# Fitting a minibinder to the helices and strands of a DUF2285 protein

A site that mixes exposed hydrocarbon, open backbone edges and charged side chains asks a binder to cover greasy patches without stranding polar groups away from water. That was the problem posed by a DUF2285 domain-containing protein from Hyphomicrobiales, approached here with a 65-residue minibinder. All structures and binding effects were estimated by modeling, and none was tested experimentally.

Target sequence: MLDPLAPSIEGEIAEDGFHAIVRDDQGDHRLWLPQGTQTMNAAVVIPLDEHFSERVQSIQRFQRWLTGKPSGPLPRWQRFSRYQIYRLSLMLRAWDGMTGGASRQEIASTLLNRDVKKLRSIDWKNAPERRRLIRLLKTSRELIEGGYLRLLQP

Starting binder: MKLEKVVFYYLLKYIEKNGSISSFPFGPSKKQFLALGFTKEEIKKAYKKLIKQQYYFNALIPYKK

Modelled complex:
């Protein structure tokens, strides 16, 4: 089964087996081979957990690919809208600005509203952009400090 | 924390390119991490974390009909 796929398979050997990626133009397939890198006749094990439906969708795509059929679109939880990508980029840029020594006012003028760049200290303290930036930086910190790992699951 | 920012950066670049997260490239990222000065041990620990978090592996086991 996986032998005809060997040119398309890559991955990482870990203590709990082989974590494989099978390349597909319509979206790659992630597989776990707990008994090593080679499987002639295989069965799929699907945990009966809160993500059962997503797992079923993923294996149905893989089965279609195995039989030479179009696998179809990735499950929705794996796709990102332009706005979601924009927000992730914004969080990274805000974090880089802060850790690079830019002031909050400088970061806000670059990322949120250029008009706050020249505000006097008292006007900046009262600007809605200041509160928006504080929230953005909090969200950015949470993302960088481990929250990005949730992007890898529904 | 420094390594996790770099990991997120490459994850974001993957998402920007593909519009999705169907896989996380292991090979090119390892070379890039080494070039940035991270040790093999740091990289190995980061990949163990990434593998553990990719919760939605479909396990394939041997089967005799």
């Amino acid at each position: 089964m996986l032998d005809p796929l060997a040119p398309s398979i890559e991955g990482e050997i870990a203590e709990d087996g082989f974590h494989a990626i099978v390349r597909d133009d319509q979206g790659d397939h992630r597989l776990w081979l707990p008994q090593g890198t080679q499987t002639m006749n295989a069965a799929v094990v699907i945990p009966l957990d809160e993500h059962f439906s997503e797992r079923v969708q993923s294996i149905q795509r893989f089965q279609r690919w195995l039989t030479g059929k179009p696998s179809g679109p990735l499950p929705r939880w794996q796709r990102f809208s332009r706005y979601q990508i924009y927000r992730l980029s914004l969080m990274l840029r805000a974090w880089d600005g802060m850790t690079g020594g830019a002031s909050r006012q400088e970061i806000a003028s670059t990322l949120l509203n250029r008009d706050v760049k020249k505000l006097r200290s008292i006007d900046w303290k009262n600007a809605p952009e200041r509160r928006r930036l504080i929230r953005l930086l909090k969200t950015s910190r949470e993302l960088i400090e481990g929250g990005y790992l949730r992007l890898l699951q529904p | 924390m420094k390594l996790e920012k770099v990991v997120f950066y490459y994850l974001l670049k993957y998402i920007e390119k593909n519009g999705s997260i169907s896989s996380f490239p292991f090979g090119p990222s390892k070379k890039q991490f080494l070039a940035l000065g991270f040790t093999k041990e740091e990289i190995k620990k980061a990949y163990k974390k990434l593998i553990k978090q990719q919760y939605y592996f479909n396990a394939l086991i041997p089967y005799k009909k």

The binder laid its first helix against the target's helices and paired a short strand near its C-terminus with the target's strands. Each variant added binder substitutions to the incumbent, the best design so far, and was compared with it. Because substitutions came in groups, explanations of individual roles are inferences.

## The first helix and its neighboring loop

K5E+S20L+P28K was predicted to diminish binding sharply. Binder K5 had lain against target L92 and I144 and formed a salt bridge with target D96. Glutamate gave up that bridge and sat near the target's E145, a plausible source of repulsion. The new leucine touched target L74, while position 28 made no lasting contact in either form.

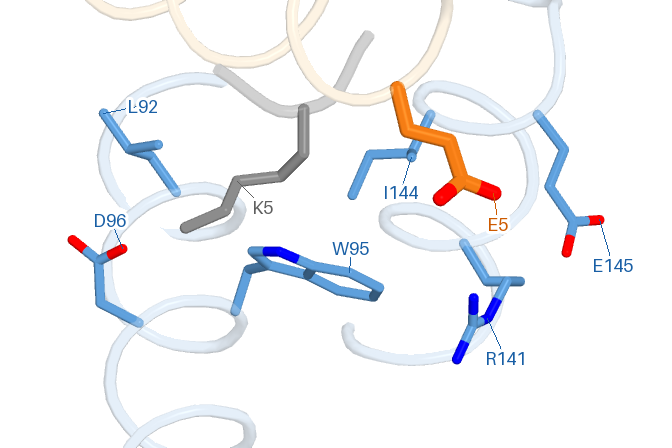
K5E near target L92, D96, I144 and E145, with the old side chain gray, the new one orange and target residues blue. Throughout, dashed lines are the polar contacts of just the one model drawn; the text follows the consensus of the predictions, so the two can differ.

With F8Q+S22V+Y63F, predicted affinity was lower. Binder F8 had nestled among target L88, L92, L143, I144 and Y148. Glutamine reached only the tyrosine, and its hydrogen bond there was probably poor compensation for the lost hydrophobic burial. Valine traded the binder serine's hydrogen bond to target D28 for packing and a backbone bond to target R30. Position 63 kept its contacts.

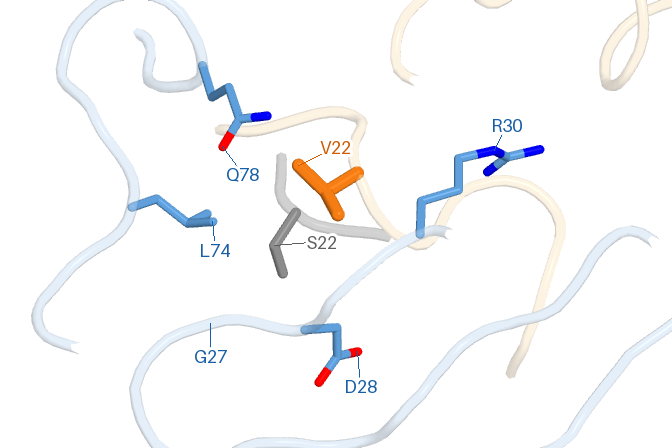
S22V beside target D28, R30, L74 and Q78.

## The strand and its approaches

L12N+G19L+L60F lowered predicted affinity greatly, leaving no reliable bound structure. Binder L12 had covered target L88, S89 and L92, and binder G19 had bonded backbone to backbone with target F80. Binder L60 had fitted among target L31, L33, A42 and V44. A bulkier ring might have crowded that space, though the cause could not be isolated.

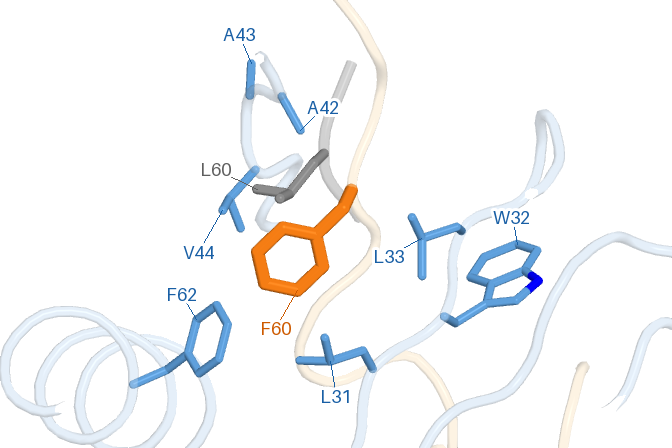
L60F among target L31, L33, A42 and V44.

Predicted affinity was essentially unchanged by E16K+Y55R+A59G, so the incumbent stayed. The new lysine hydrogen-bonded to target S89. Arginine abandoned the tyrosine's contacts with target H51 and R55 for a salt bridge with target D16. Glycine lost the packing against target W32 but preserved the backbone bond to target V45. Gains and losses may have balanced.

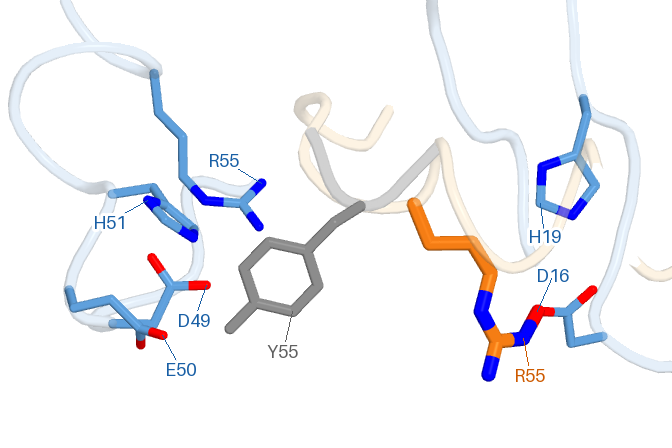
Y55R near target D16, H19, H51 and R55.

I15V+S22F+L60E was predicted to diminish binding severely, and no dependable pose emerged. Valine shortened a side chain that had touched target F80 and I85, and phenylalanine removed the hydroxyl that had bonded to target D28. Glutamate put a charge in the position that had faced the target's hydrophobic strand residues, where shedding water would probably be costly.

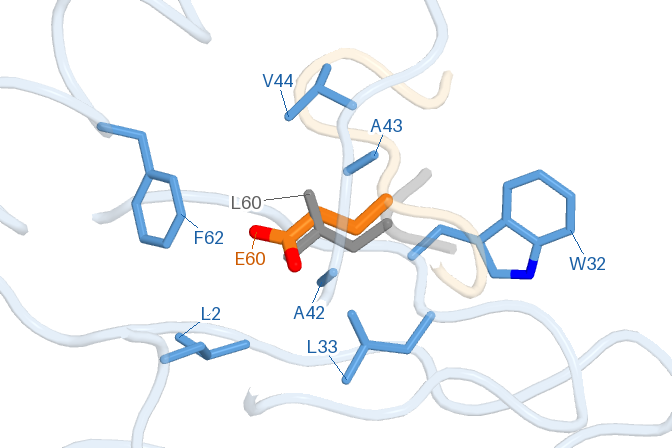
L60E near target L33, A42, V44 and F62.

For G19S+L60Y+I61Q, predicted affinity was again far lower, with the binder's placement uncertain. Tyrosine brought bulk and a hydroxyl to the leucine's position, and glutamine replaced an isoleucine that had rested on target P34, A43 and V45. Every replacement of binder L60 had thus accompanied a lost pose, suggesting a preference for leucine's shape, although the same was true of binder G19.

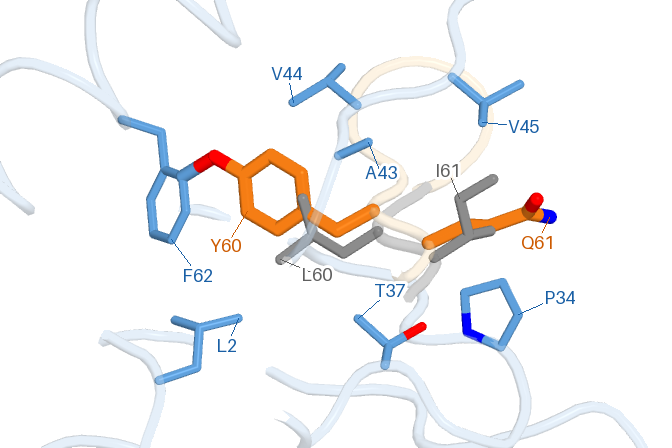
L60Y and I61Q near target P34, A43, V44 and V45.

## The helical face around target Y148

E4R+E16D+F24T also gave much lower predicted affinity and no trustworthy complex. Binder E4 had leaned on target Y148, while binder E16 and F24 had only grazed the target. Aspartate supports helices less well than glutamate, but these sparse contacts did not explain so large an effect.

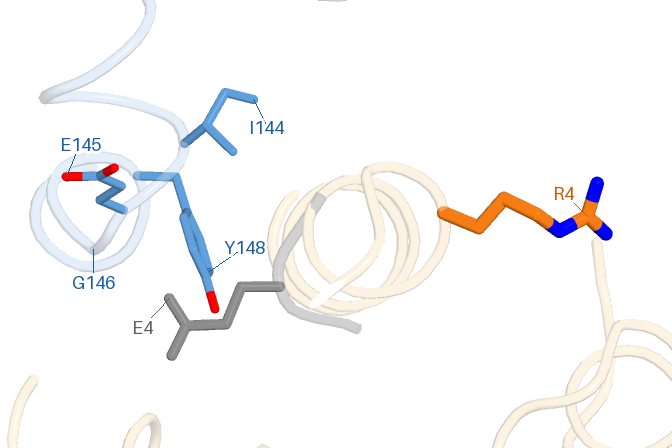
E4R, laid onto the earlier design's pose, near target I144, E145 and Y148.

A steep fall in predicted affinity followed F8Q+P62S+Y63L. Glutamine again withdrew from the target's leucines to contact Y148, and the salt bridge from binder K5 again disappeared. Serine exchanged proline's packing on target Q35 for a backbone bond to target A43. Leucine touched target Q38 but lost the tyrosine's backbone bond to target N41 and its packing on target A42 and A43, perhaps loosening the strand's end.

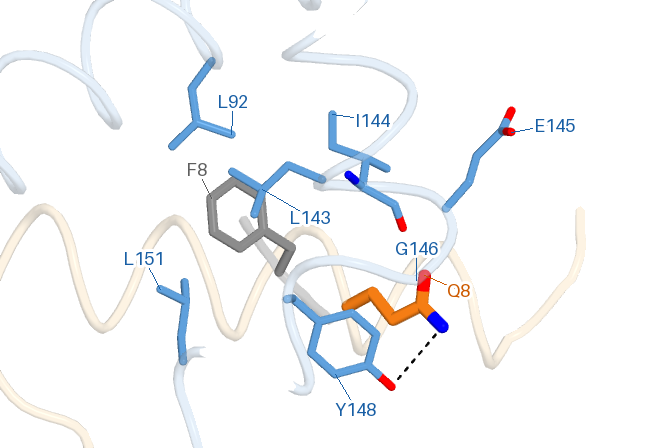
F8Q among target L92, L143, I144 and Y148.

F8Y+I15K+I21V was predicted to diminish binding markedly. Tyrosine retained most of the phenylalanine's packing and hydrogen-bonded to the backbone of target L88. Lysine, however, lost target I85 and placed a charged side chain against target F80 and L151. Valine kept target L152 but released target Q78 and F80. Poorer hydrophobic coverage may have outweighed the new bond.

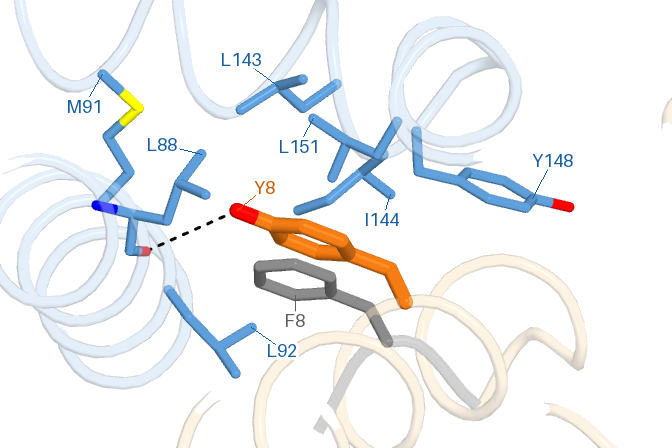
F8Y among target L88, L92, L143 and Y148.

Predicted affinity was higher with E4G+Y14E+K30R, which became the incumbent. Glycine barely reached target Y148, the new glutamate had no persistent partner, and arginine maintained the salt bridge to target E12. The gains appeared elsewhere: binder K2 packed against target I144 and paired with target E145, and binder F8 reached target L151. Removing the glutamate at position 4 may have let the helix tip settle near that acidic target residue.

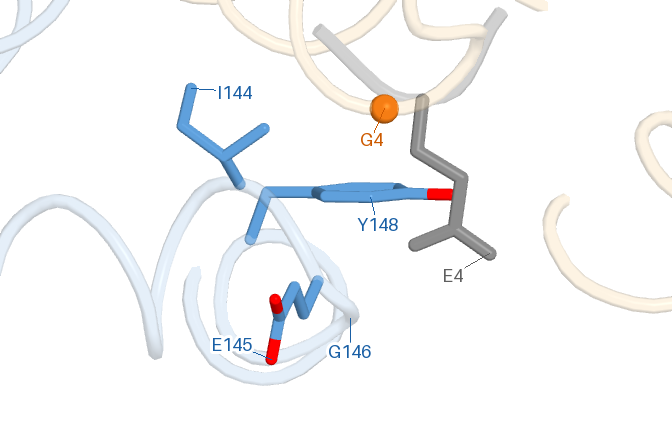
E4G beside target I144, E145 and Y148.

## Hydrophobic contacts across both surfaces

L3F+I15P+I51L was predicted to diminish binding drastically, with no convincing pose. Binder L3 had made no regular contact, and binder I51 had touched target A14 and H19. Proline was the likeliest culprit, since it lacks the backbone NH that a helix needs and replaced the isoleucine facing target F80 and I85.

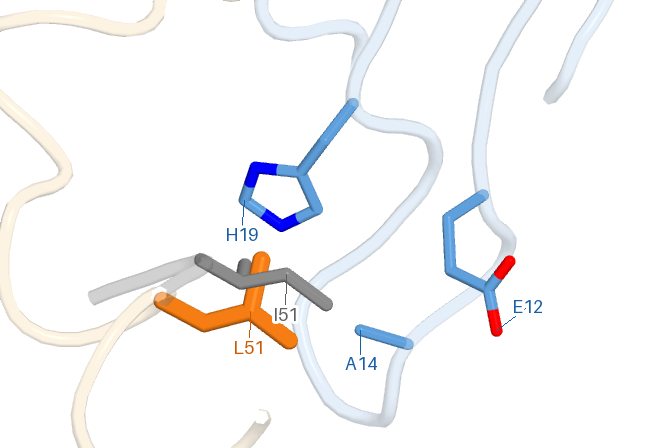
I51L, laid onto the earlier design's pose, near target E12, A14 and H19.

Y9R+L11F+N58W was predicted to boost binding and was carried forward as the incumbent. Arginine preserved the tyrosine's contact with target L92, and phenylalanine covered target L151 and L152 where leucine had lain against target Y148. Asparagine had packed only against target I59, whereas tryptophan also reached target L31, V44 and F62 and hydrogen-bonded to target S58. Broader hydrophobic burial offered a plausible explanation, though no one substitution could be credited.

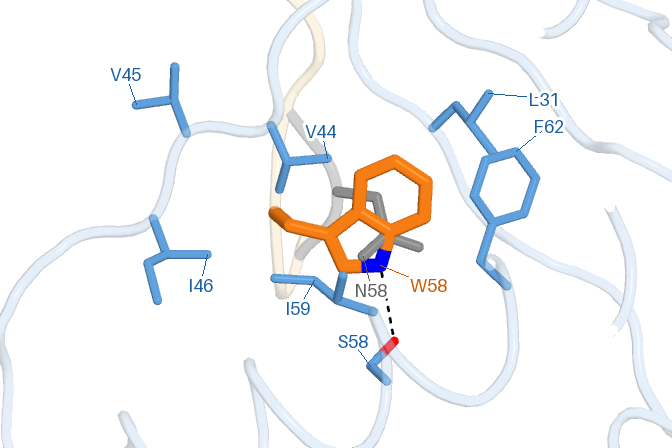
N58W among target L31, V44, S58, I59 and F62.

## The loops and the third helix

Relative to this new incumbent, F24G+K49H+Q54E had far lower predicted affinity. Glycine gave up the ring's contacts with target E10 and G11 and may have made the loop floppier. Histidine stayed against target L149. Glutamate lost both the glutamine's hydrogen bond to target R30 and its packing on target L152, forming no salt bridge despite the complementary charge.

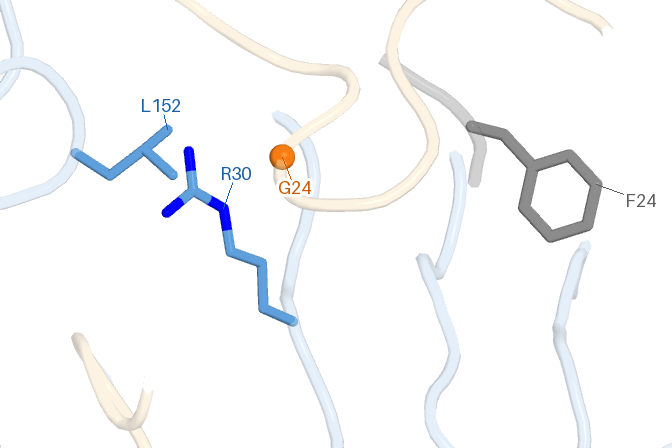
F24G, with the old binder laid onto the new pose, near target R30 and L152.

S22T+A46V+Q53T was predicted to diminish binding. Threonine at position 22 retained a backbone bond to target R23 but lost the serine's hydrogen bond to target D28. Valine only brushed target Y148. Threonine at position 53 packed against target L149, L152 and Q153, but the backbone bond to the last of these vanished. The extra packing apparently did not repay the lost bonds.

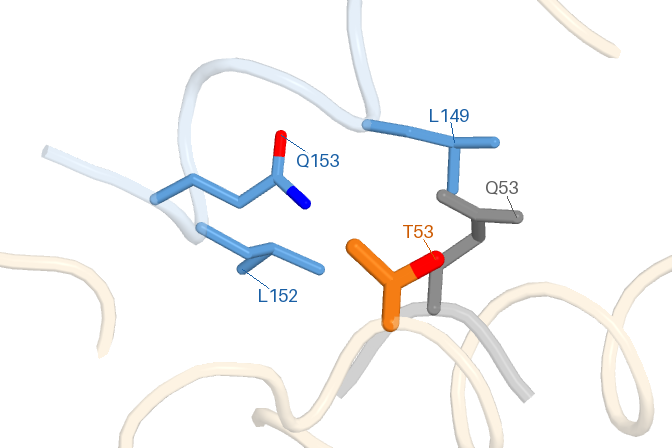
Q53T beside target L149, L152 and Q153.

Predicted affinity dropped a long way with F8H+F24D+F57D. Histidine left the target's leucines for I144 and Y148. Aspartate at position 24 paired with target R23 but also approached the like charge of target E10. Binder F57 had spread across target E54, R55, S58, W77 and Q78, and its replacement held only the serine. Losing two well-packed phenylalanines probably cost more than the polar contacts returned.

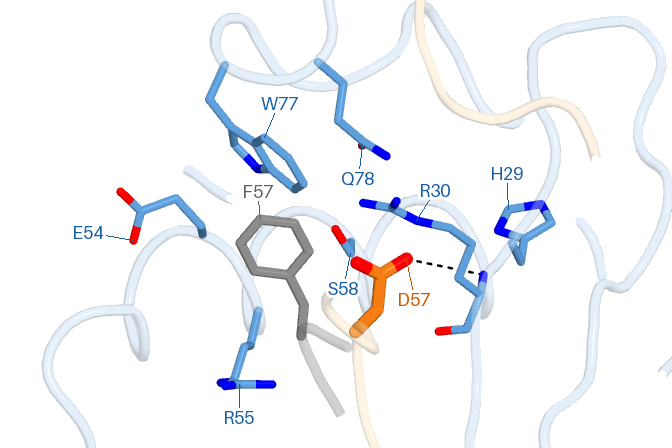
F57D near target E54, R55, S58, W77 and Q78.

F24K+Q53M+W58Q left predicted affinity about level, and the incumbent stood. Lysine made no sustained contact, suggesting that the ring at position 24 was dispensable. Methionine preserved the packing on target L149 and the backbone bond to target Q153. Glutamine covered less than tryptophan but still touched target L31 and I59 and gained a backbone bond to target W32. That tolerance cautioned against attributing the earlier improvement to tryptophan alone.

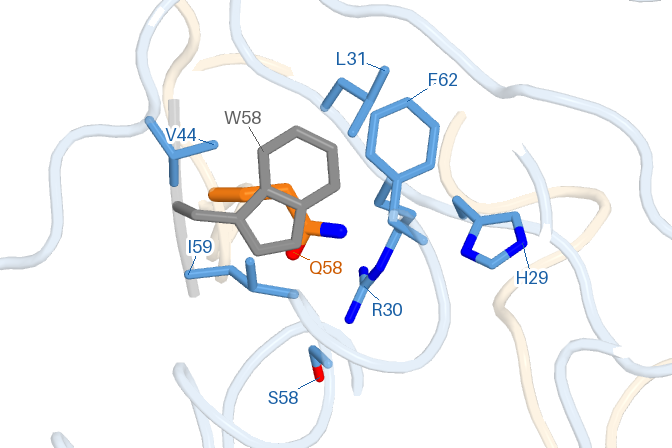
W58Q near target L31, V44, S58, I59 and F62.

## The patch around target S89

L12Q+N18S+S23N made little difference to predicted affinity and was not kept. Glutamine covered target L88, S89 and L92 just as leucine had, so this partly polar patch seemed to accept a polar side chain of sufficient reach. Position 18 lost its backbone bond to target R79, while the new asparagine at position 23 bonded to the backbone of target D28.

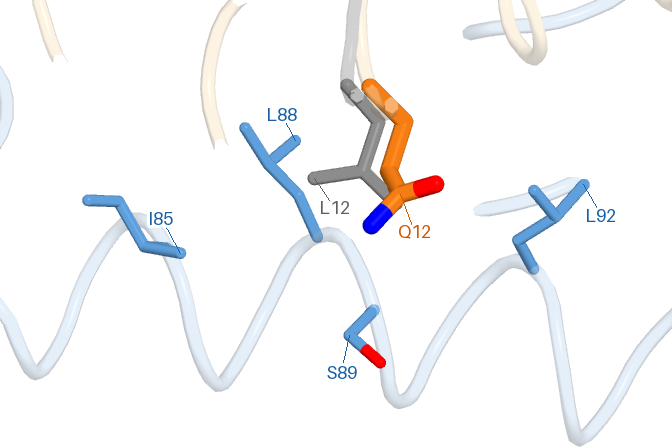
L12Q beside target I85, L88, S89 and L92.

## What the target asked of a binder

The best design combined E4G+Y14E+K30R with Y9R+L11F+N58W. Its predicted affinity was far higher than the starting binder's, and its interface was modeled with confidence.

Final binder: MKLGKVVFRYFLKEIEKNGSISSFPFGPSRKQFLALGFTKEEIKKAYKKLIKQQYYFWALIPYKK

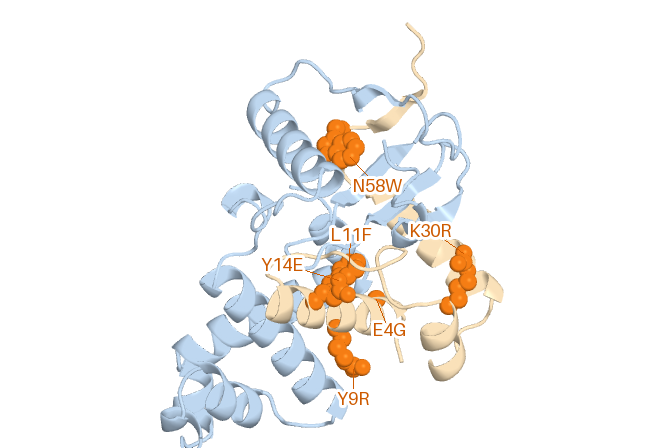
The final complex, with the target pale blue, the binder pale orange and side chains that differ from the start as orange spheres.

On the target's helical face, the predictions favored hydrophobic side chains: binder F8 among target L88, L92 and L143, binder F11 over target L151 and L152, and binder I15 against target F80 and I85. Around them, the preferred design paired binder K2, K5 and R30 with target E145, D96 and E12, and kept a glycine at binder position 19 and a serine at 22 for hydrogen bonding.

At the other end, the predictions favored backbone pairing through binder residues 59 to 63, with leucine at 60 and isoleucine at 61, preceded by binder F57 against target R55 and W77. Binder positions 12 and 58 each accepted glutamine in combination with other changes, so they appeared less demanding.

With the caveat that no substitution was tested alone, the predictions argued against polar replacements at binder positions 8 and 57, an acid at 5, a shorter, charged or helix-breaking residue at 15, and a ring or charge at 60. New hydrogen bonds seldom appeared to make up for uncovering the target's hydrophobic core contacts.